Researcher: A proline sits in a loop of our target, flanked by alanine and glycine, with the end of a designed helix lying against it. The target is a bacterial protein annotated as containing an extradiol ring-cleavage dioxygenase class III subunit B domain, and the binder is a 64-residue minibinder.

Target: MVVPSTPLMIAAGGTADPLAGVRALALDSVRWLVASSPDRIQVLCSPADPANVARGVTTPLGERVARSLLSAAGFDREIVVSTSESESPVSTGVLIVGDGSARRGEKAPGHLDDRAFTFDSTIESALRACDADTLATLSVDLGAELLAAGVPAFRALGALAGGAEHTCEMTYSGDPLGVQYWVARWQCAS

Starting binder: PTVEEVRRFLSEVGVDVEEDPYAKGLVELFDLVSGSDPELAELIANYIMKIYGPGRAVVERARQ

Co-folded model of the target and the binder:
């Protein structure tokens, strides 16, 4: 299950909520994941920012986003957070939190970089086609330049899913604020 | 960091929080959690400074 990692996925009850619709779609997909009653959910997210680690904050932002969505969906079992490749037992649901580039327009947070569109199209095509190999080989350096926060999580998904057959459905793809977001479902073919 | 420090950072990189829905939403979320969840508040503040900082600082100087 792939959802955005933006902090705005966290519902804190504020009045400014530019991504309420995207959060609703993400929460619906997380509810779908939880409805299968997994014994645990493995969260794939980008590692903690080194600046935060230097201040003693070792929790990745993506972990906090994932825990918020899972709590809202009523999941109360074990959550395991991974920032790299990891084995996933059959009874484990997998939740990937990650964003595309934040440089997709003049008004985007990171300002325009026209390399963002091709880079994100590569990720989107791989998510639609269950192309694990492409995800596993995404450029970390280019992702960092384009402020594509989800690249480590997508690489981890590619490594986890490699060699296995999946079926894939894209529920949402958009960049409403100059940041690329996805909601996608990956199911292991049984 | 405080709400005032985050707002000052955004002003310094050329972001008008009242005209940028993403920045406005992020600052409101930061403020709402600052008292009850300081760790999350720090994560949000760092996110804001990371995504608005590098590219905008370079462009803003080029425009000056």
């Amino acid at each position: 299950m792939v959802v955005p990692s933006t902090p705005l996925m966290i519902a804190a009850g504020g009045t400014a909520d530019p991504l309420a619709g995207v959060r609703a779609l993400a929460l619906d997909s997380v509810r779908w994941l939880v409805a299968s009653s997994p014994d645990r959910i493995q969260v794939l997210c980008s590692p903690a920012d080194p600046a935060n680690v230097a201040r003693g904050v070792t929790t990745p932002l993506g972990e906090r986003v994932a825990r918020s969505l899972l709590s809202a969906a009523g999941f109360d079992r074990e959550i395991v957070v991974s920032t790299s490749e990891s084995e996933s037992p059959v009874s484990t649901g997998v939740l990937i939190v990650g964003d595309g580039s934040a440089r997709r327009g003049e008004k985007a947070p990171g300002h325009l970089d026209d390399r963002a569109f091709t880079f994100d199209s590569t990720i989107e095509s791989a998510l639609r086609a269950c192309d694990a190999d492409t995800l596993a080989t995404l450029s970390v350096d280019l992702g960092a330049e384009l402020l594509a926060a989800g690249v480590p999580a997508f690489r981890a998904l590619g490594a986890l899913a490699g060699g296995a057959e999946h079926t894939c459905e894209m529920t949402y793809s958009g960049d409403p604020l100059g940041v690329q977001y996805w909601v996608a479902r990956w199911q292991c073919a049984s | 960091p405080t709400v005032e420090e985050v707002r000052r950072f955004l002003s310094e990189v050329g972001v008008d929080v009242e005209e940028d829905p993403y920045a406005k939403g992020l600052v409101e979320l930061f403020d709402l959690v600052s008292g009850s969840d300081p760790e999350l508040a720090e994560l949000i503040a760092n996110y804001i400074m990371k995504i608005y900082g590098p590219g905008r600082a370079v462009v803003e100087r080029a425009r000056q």

How do they meet?

Modeller: That proline is Pro109. The binder's helix 3 runs from the target's Arg64, past Leu61 and Asp49, to the Pro109 loop, while helix 2 covers the target's Pro7 to Ala12. Every structure here, and every gain, loss or tie, is a computed estimate rather than a measurement. Each variant is compared with the parent, the best design so far.

Researcher: What does Val59 to Leu do, late in helix 3?

Modeller: It is predicted to leave binding unchanged. Valine rests against the target's His111, whereas leucine only grazes it, so that contact seems to count for little.

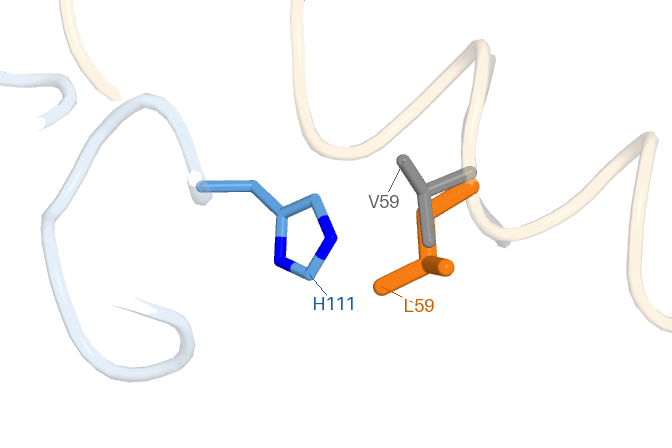
Val59 to Leu beside the target's His111, with the old side chain gray, the new one orange and target residues blue. Here and below, any dashes link polar atoms that lie close in one sampled model; a bond that most other predictions lack is treated as absent in the text.

Researcher: And Leu32 to Glu, in helix 2?

Modeller: Predicted binding stays about level. A nonpolar contact with the target's Ala12 gives way to a hydrogen bond with the Gly13 backbone, apparently an even trade.

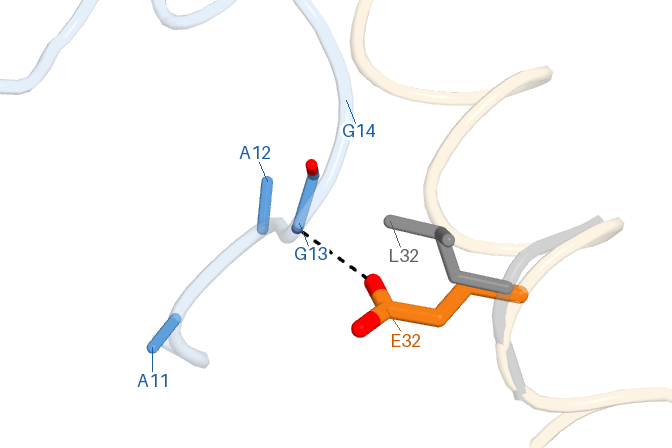
Leu32 to Glu with the target's Ala11 through Gly14.

Researcher: What about Tyr22 to Leu and Lys24 to Glu in helix 2, with Val58 to Ile in helix 3?

Modeller: No real change in binding is predicted. Leucine keeps tyrosine's contacts with the target's Pro109 and Leu177 but gives up Leu8, Val179 and the hydrogen bonds to Thr6 and Tyr181. Glu24 settles against the target's Ala16, and position 58 has no steady partner either way.

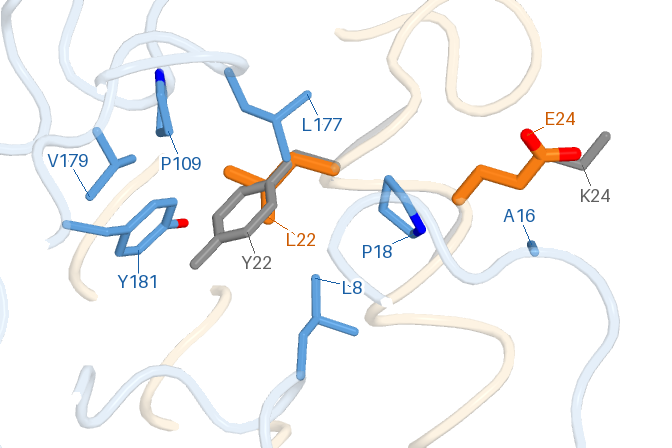
Tyr22 to Leu and Lys24 to Glu near the target's Ala16, Pro109, Leu177 and Tyr181.

Researcher: And Tyr22 to Leu alone?

Modeller: Predicted binding again holds steady. The same hydrogen bonds vanish while the target's Pro109 and Leu177 stay covered, suggesting that a nonpolar side chain is enough here.

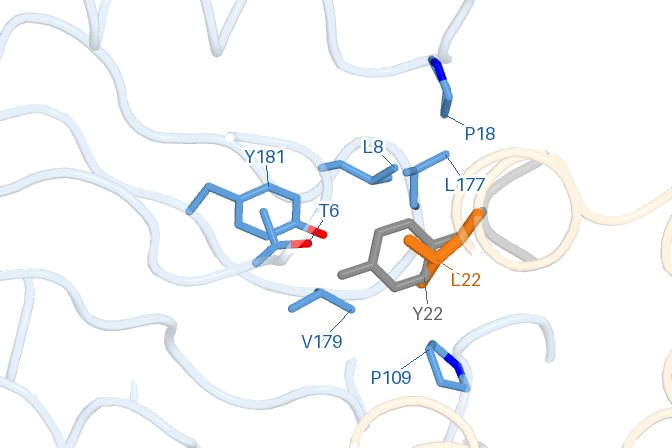
Tyr22 to Leu among the target's Thr6, Leu8, Pro109, Leu177 and Tyr181.

Researcher: What of Asn46 to Asp, Tyr52 to Leu and Arg56 to Lys, all in helix 3?

Modeller: Together they are predicted to impair binding. Asn46 hydrogen-bonds to the target's Asp49, whereas aspartate puts a like, probably repulsive, charge beside it. Leu52 still meets the target's Pro109, but Lys56 drops arginine's bonds to that loop's backbone, and the binder's Ile51 loses its backbone bond to Gly110. No single cause is isolated.

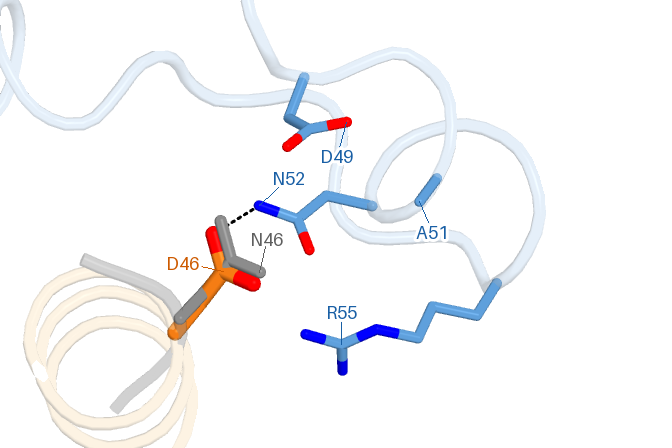
Asn46 to Asp near the target's Asp49 and Asn52.

Researcher: Suppose Pro21 goes to Asn, Tyr52 to Phe and Arg56 to Tyr?

Modeller: The predicted effect on binding is neutral. Asn21, in helix 2, gains the target's Pro18, and Phe52 stays on Pro109. Tyr56 loses the loop hydrogen bonds, so they appear dispensable, although new contacts from the binder's Glu28 may compensate.

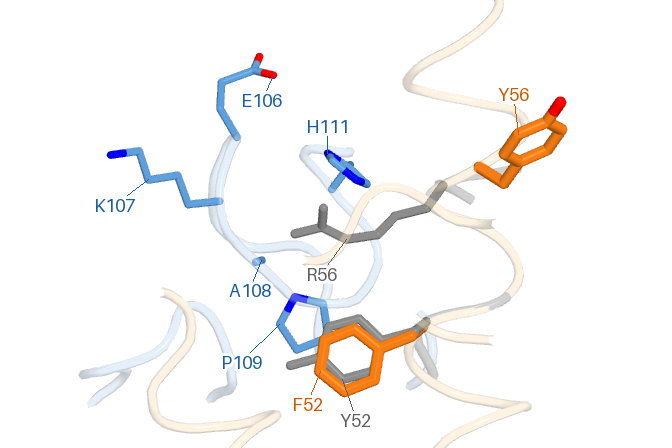
Arg56 to Tyr and Tyr52 to Phe by the target's Lys107, Ala108 and Pro109.

Researcher: How about Tyr22 to Phe, with Glu42 to Leu and Ile51 to Tyr in helix 3?

Modeller: This variant is predicted to impair binding. Phe22 lacks hydrogen bonds that leucine also does without, making it an unlikely cause. Leu42 gains contact with the target's Arg55 and Val57. Tyr51 reaches the target's Ala102 but loses the backbone bond to Gly110, perhaps because the ring fits poorly.

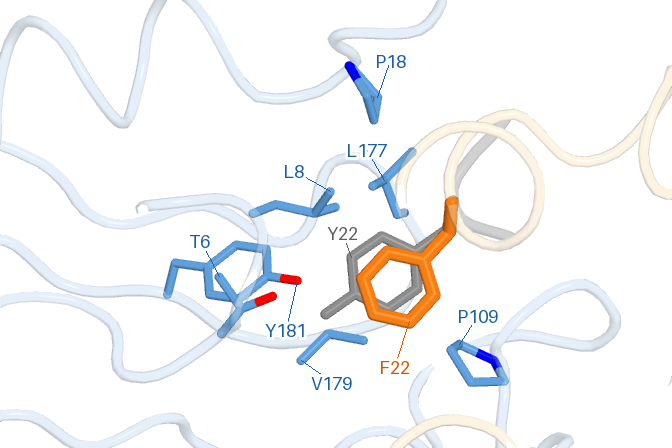
Tyr22 to Phe among the target's Leu8, Pro109, Leu177 and Tyr181.

Researcher: And Leu32 to Asn, with Glu39 to Gln and Leu43 to Phe in helix 3?

Modeller: The set is predicted to impair binding, and the complex cannot be placed reliably, so its contacts are unknown. In the parent, Glu39 forms a salt bridge with the target's Arg64, and Leu43 lies against Val57 and Leu61. Removing that charge or crowding that patch could be responsible.

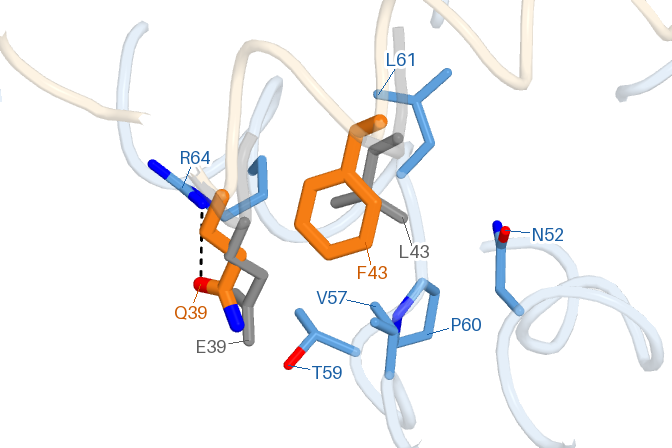
Leu43 to Phe and Glu39 to Gln with the target's Val57, Thr59, Leu61 and Arg64.

Researcher: What happens with Gly55 to Arg, in helix 3?

Modeller: It is predicted to improve binding greatly, and this variant becomes the parent. Glycine hardly reaches the target. Arginine hydrogen-bonds to the target's backbone from Glu106 through Pro109 and lies against Lys107, Pro109 and His111. Its several hydrogen-bond donors plausibly suit the loop's carbonyl oxygens, and replacing glycine may also steady the helix.

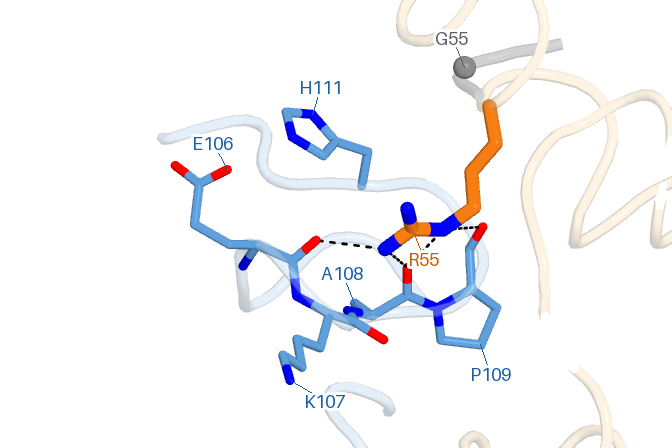
Gly55 to Arg at the target's Glu106 to Pro109 and His111, with the old binder laid onto the new pose.

Researcher: What about Gly25 to Leu in helix 2, with Glu39 to Gln and Glu42 to Asp?

Modeller: These replacements are predicted to impair binding. Leu25 adds contacts with the target's Leu8 and Asp17, but the binder's nearby Lys24 and Glu28 lose contacts. Gln39 keeps just a hydrogen bond to the target's Arg64, and the shorter Asp42 lets go of the target's Arg55 and Val57. Losing two salt bridges may contribute.

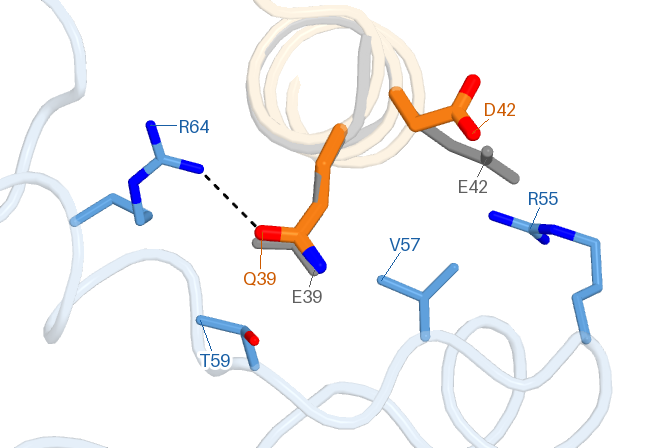
Glu39 to Gln and Glu42 to Asp facing the target's Arg55, Val57, Thr59 and Arg64.

Researcher: And Leu32 to Ala?

Modeller: Binding is predicted to stay much the same. In this parent leucine only brushes the target's Ala12 and Gly13, so trimming it removes little.

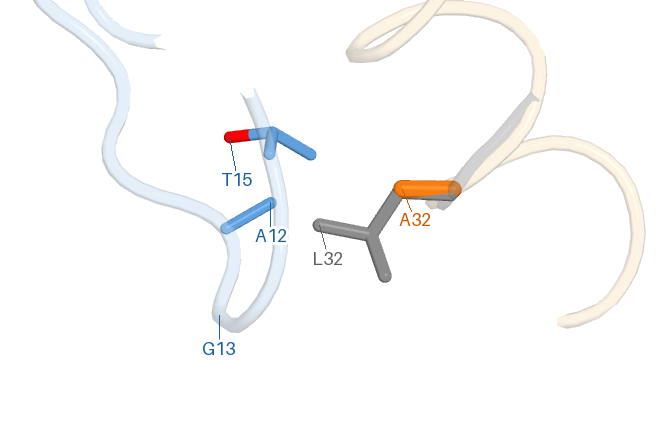
Leu32 to Ala near the target's Ala12, Gly13 and Thr15.

Researcher: Does Leu32 to Glu behave differently in this parent?

Modeller: No, predicted binding is again unchanged. Glutamate now rests on the target's Ala12. As with alanine, the binder's Glu28 loses its bonds to the target's Thr15 at no evident cost.

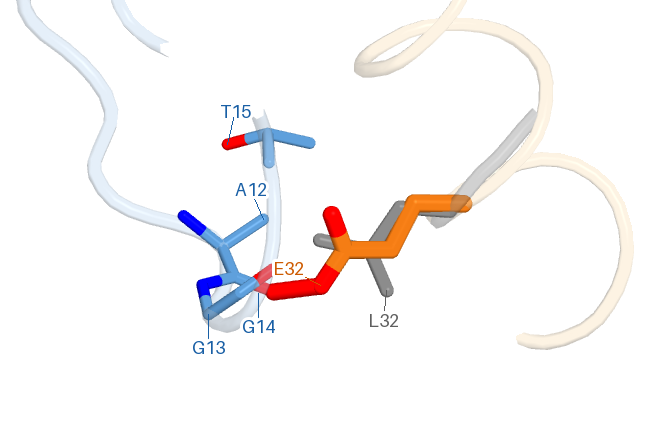
Leu32 to Glu beside the target's Ala12 through Thr15.

Researcher: What about Leu29 to Phe, Phe30 to His and Leu32 to Ala, all in helix 2?

Modeller: The combination is predicted to improve binding, and all three carry forward into the new parent. Leu29 touches the target's Pro7 and Ile10; the broader ring adds Leu8, Ala11 and Gly13. Position 30 has no steady contact before or after, and Ala32, now against the target's Gly13, is neutral alone. Fuller coverage of this nonpolar stretch by Phe29 is the likeliest explanation, though no variant isolates it.

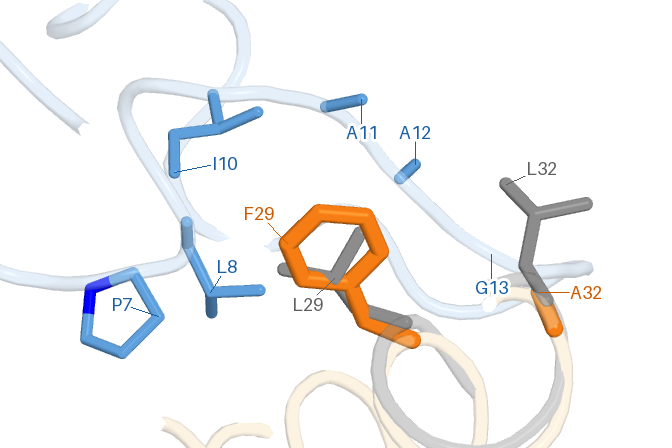
Leu29 to Phe and Leu32 to Ala along the target's Pro7, Leu8 and Ile10 through Gly13.

Researcher: And Phe29 to Val, Glu42 to Asp and the binder's Arg55 to Pro?

Modeller: They are predicted to impair binding severely. Valine reaches only the target's Ile10 and Ala12. Pro55 touches the target's Gly110 and Leu147 but cannot donate arginine's hydrogen bonds, and may distort the helix. Asp42 retains the salt bridge to the target's Arg55, so the other two replacements seem likelier causes.

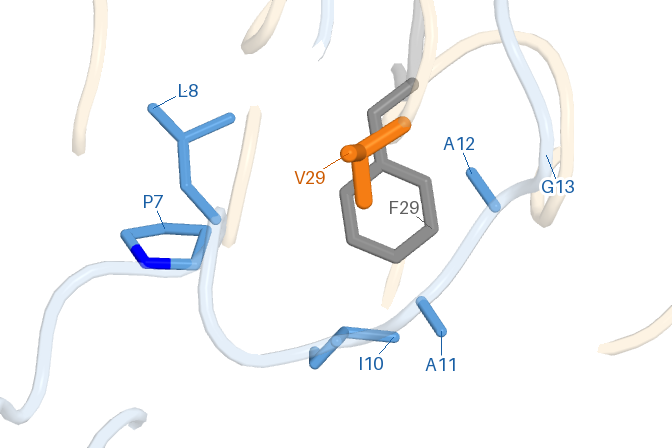
Phe29 to Val over the target's Pro7, Leu8, Ile10 and Ala12.

Researcher: What of Glu28 to Lys in helix 2, with Leu40 to Thr and Leu43 to Trp in helix 3?

Modeller: Here too the variant is predicted to impair binding heavily. Lysine loses glutamate's hydrogen bonds to the target's Thr15 and Ala16, whose backbone amides would suit an acceptor. Thr40 hydrogen-bonds to the target's Arg64 but leaves Ile10. Trp43 trades the target's Val57 and Pro60 for Pro7, perhaps being too bulky for leucine's place.

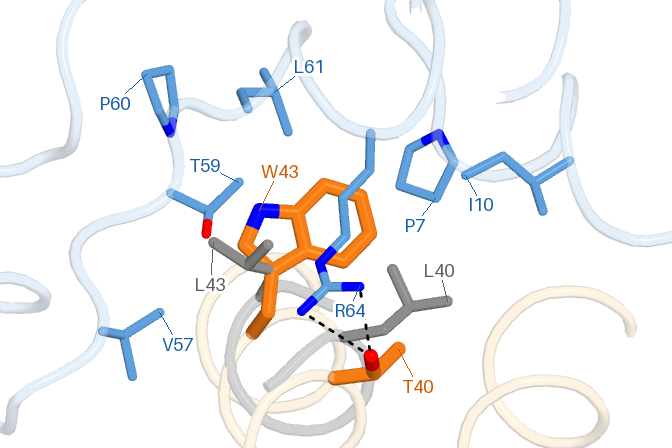
Leu43 to Trp and Leu40 to Thr among the target's Pro7, Ile10, Val57, Leu61 and Arg64.

Researcher: How do Leu40 to Val, Tyr52 to Asn and Pro54 to Lys fare, all in helix 3?

Modeller: Jointly they are predicted to impair binding. The shorter Val40 also loses the target's Ile10, while Asn52 keeps Pro109. Lys54 leaves the target's Gly110 and brings a positive charge near Arg103. Lost packing and repulsion could both matter.

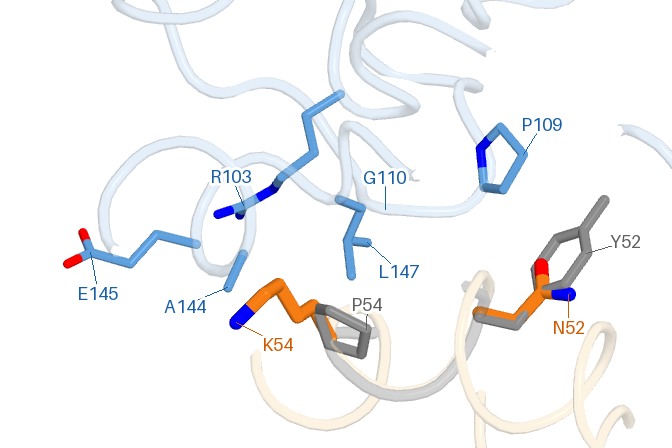
Pro54 to Lys and Tyr52 to Asn near the target's Arg103, Pro109, Glu145 and Leu147.

Researcher: And Ile51 to Trp?

Modeller: That single replacement is predicted to impair binding. Tryptophan keeps the target's Pro109 and the Gly110 backbone bond, and adds Ala102, Leu147 and Ala149. However, the binder's Arg55 loses the target's His111, and its Ile44 loses Pro7. The ring may be nudging the helix out of place despite touching more.

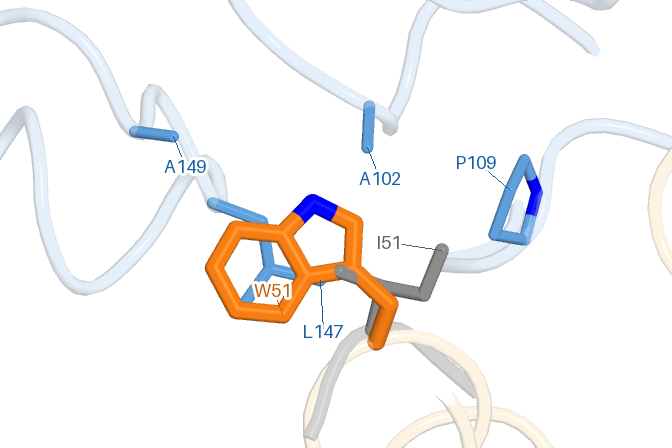
Ile51 to Trp among the target's Ala102, Pro109, Leu147 and Ala149.

Researcher: What about Ile51 to Met, Tyr52 to Val and Pro54 to Val?

Modeller: This trio is predicted to impair binding sharply. Met51 stays on the target's Pro109 but loses the Gly110 backbone bond, Val52 loses Pro109, and Val54 adds Arg103. The binder's Arg55 also drops its bonds to the target's Glu106 and Pro109, suggesting a looser hold on the whole loop.

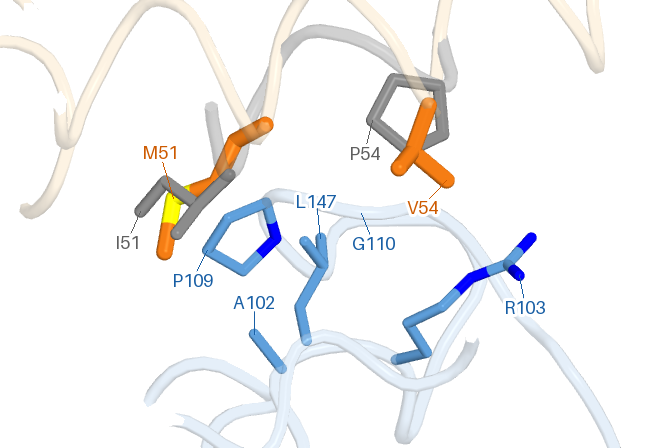
Pro54 to Val and Ile51 to Met by the target's Arg103, Pro109, Gly110 and Leu147.

Researcher: Which design comes out best overall?

Modeller: The one carrying Leu29 to Phe, Phe30 to His, Leu32 to Ala and Gly55 to Arg. It is predicted to bind far better than the start, with a confidently modelled interface.

Final binder: PTVEEVRRFLSEVGVDVEEDPYAKGLVEFHDAVSGSDPELAELIANYIMKIYGPRRAVVERARQ

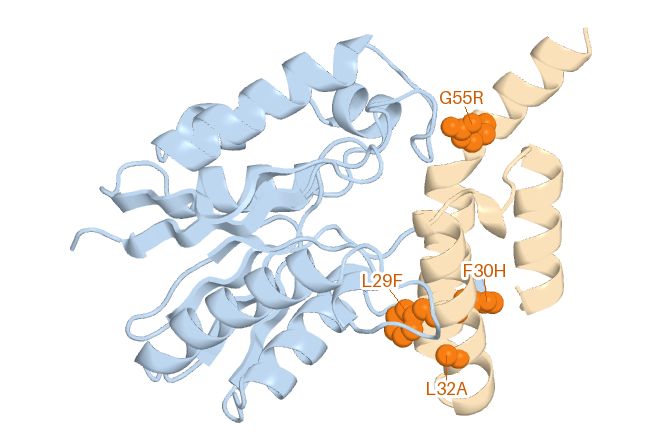
The final complex, with the target pale blue, the binder pale orange and side chains that differ from the start as orange spheres.

Researcher: So what does this target want from a binder?

Modeller: The predictions most clearly favor arginine at binder position 55, hydrogen-bonding to the backbone of the target's Pro109 loop, with isoleucine at 51 beside it. Less directly, since these changes come in groups, they favor phenylalanine at 29 over the target's Pro7 to Gly13, leucines at 40 and 43 against the target's Ile10 and Leu61, and glutamates at 39 and 42 facing the target's Arg64 and Arg55. Binder positions 22, 32 and 59 tolerate some variation.

They disfavor tryptophan at binder position 51 and, more tentatively, other replacements there, large rings at 43, lysine at 28, small side chains at 29, 40 or 52, proline at 55, and like charges beside the target's Asp49 or Arg103.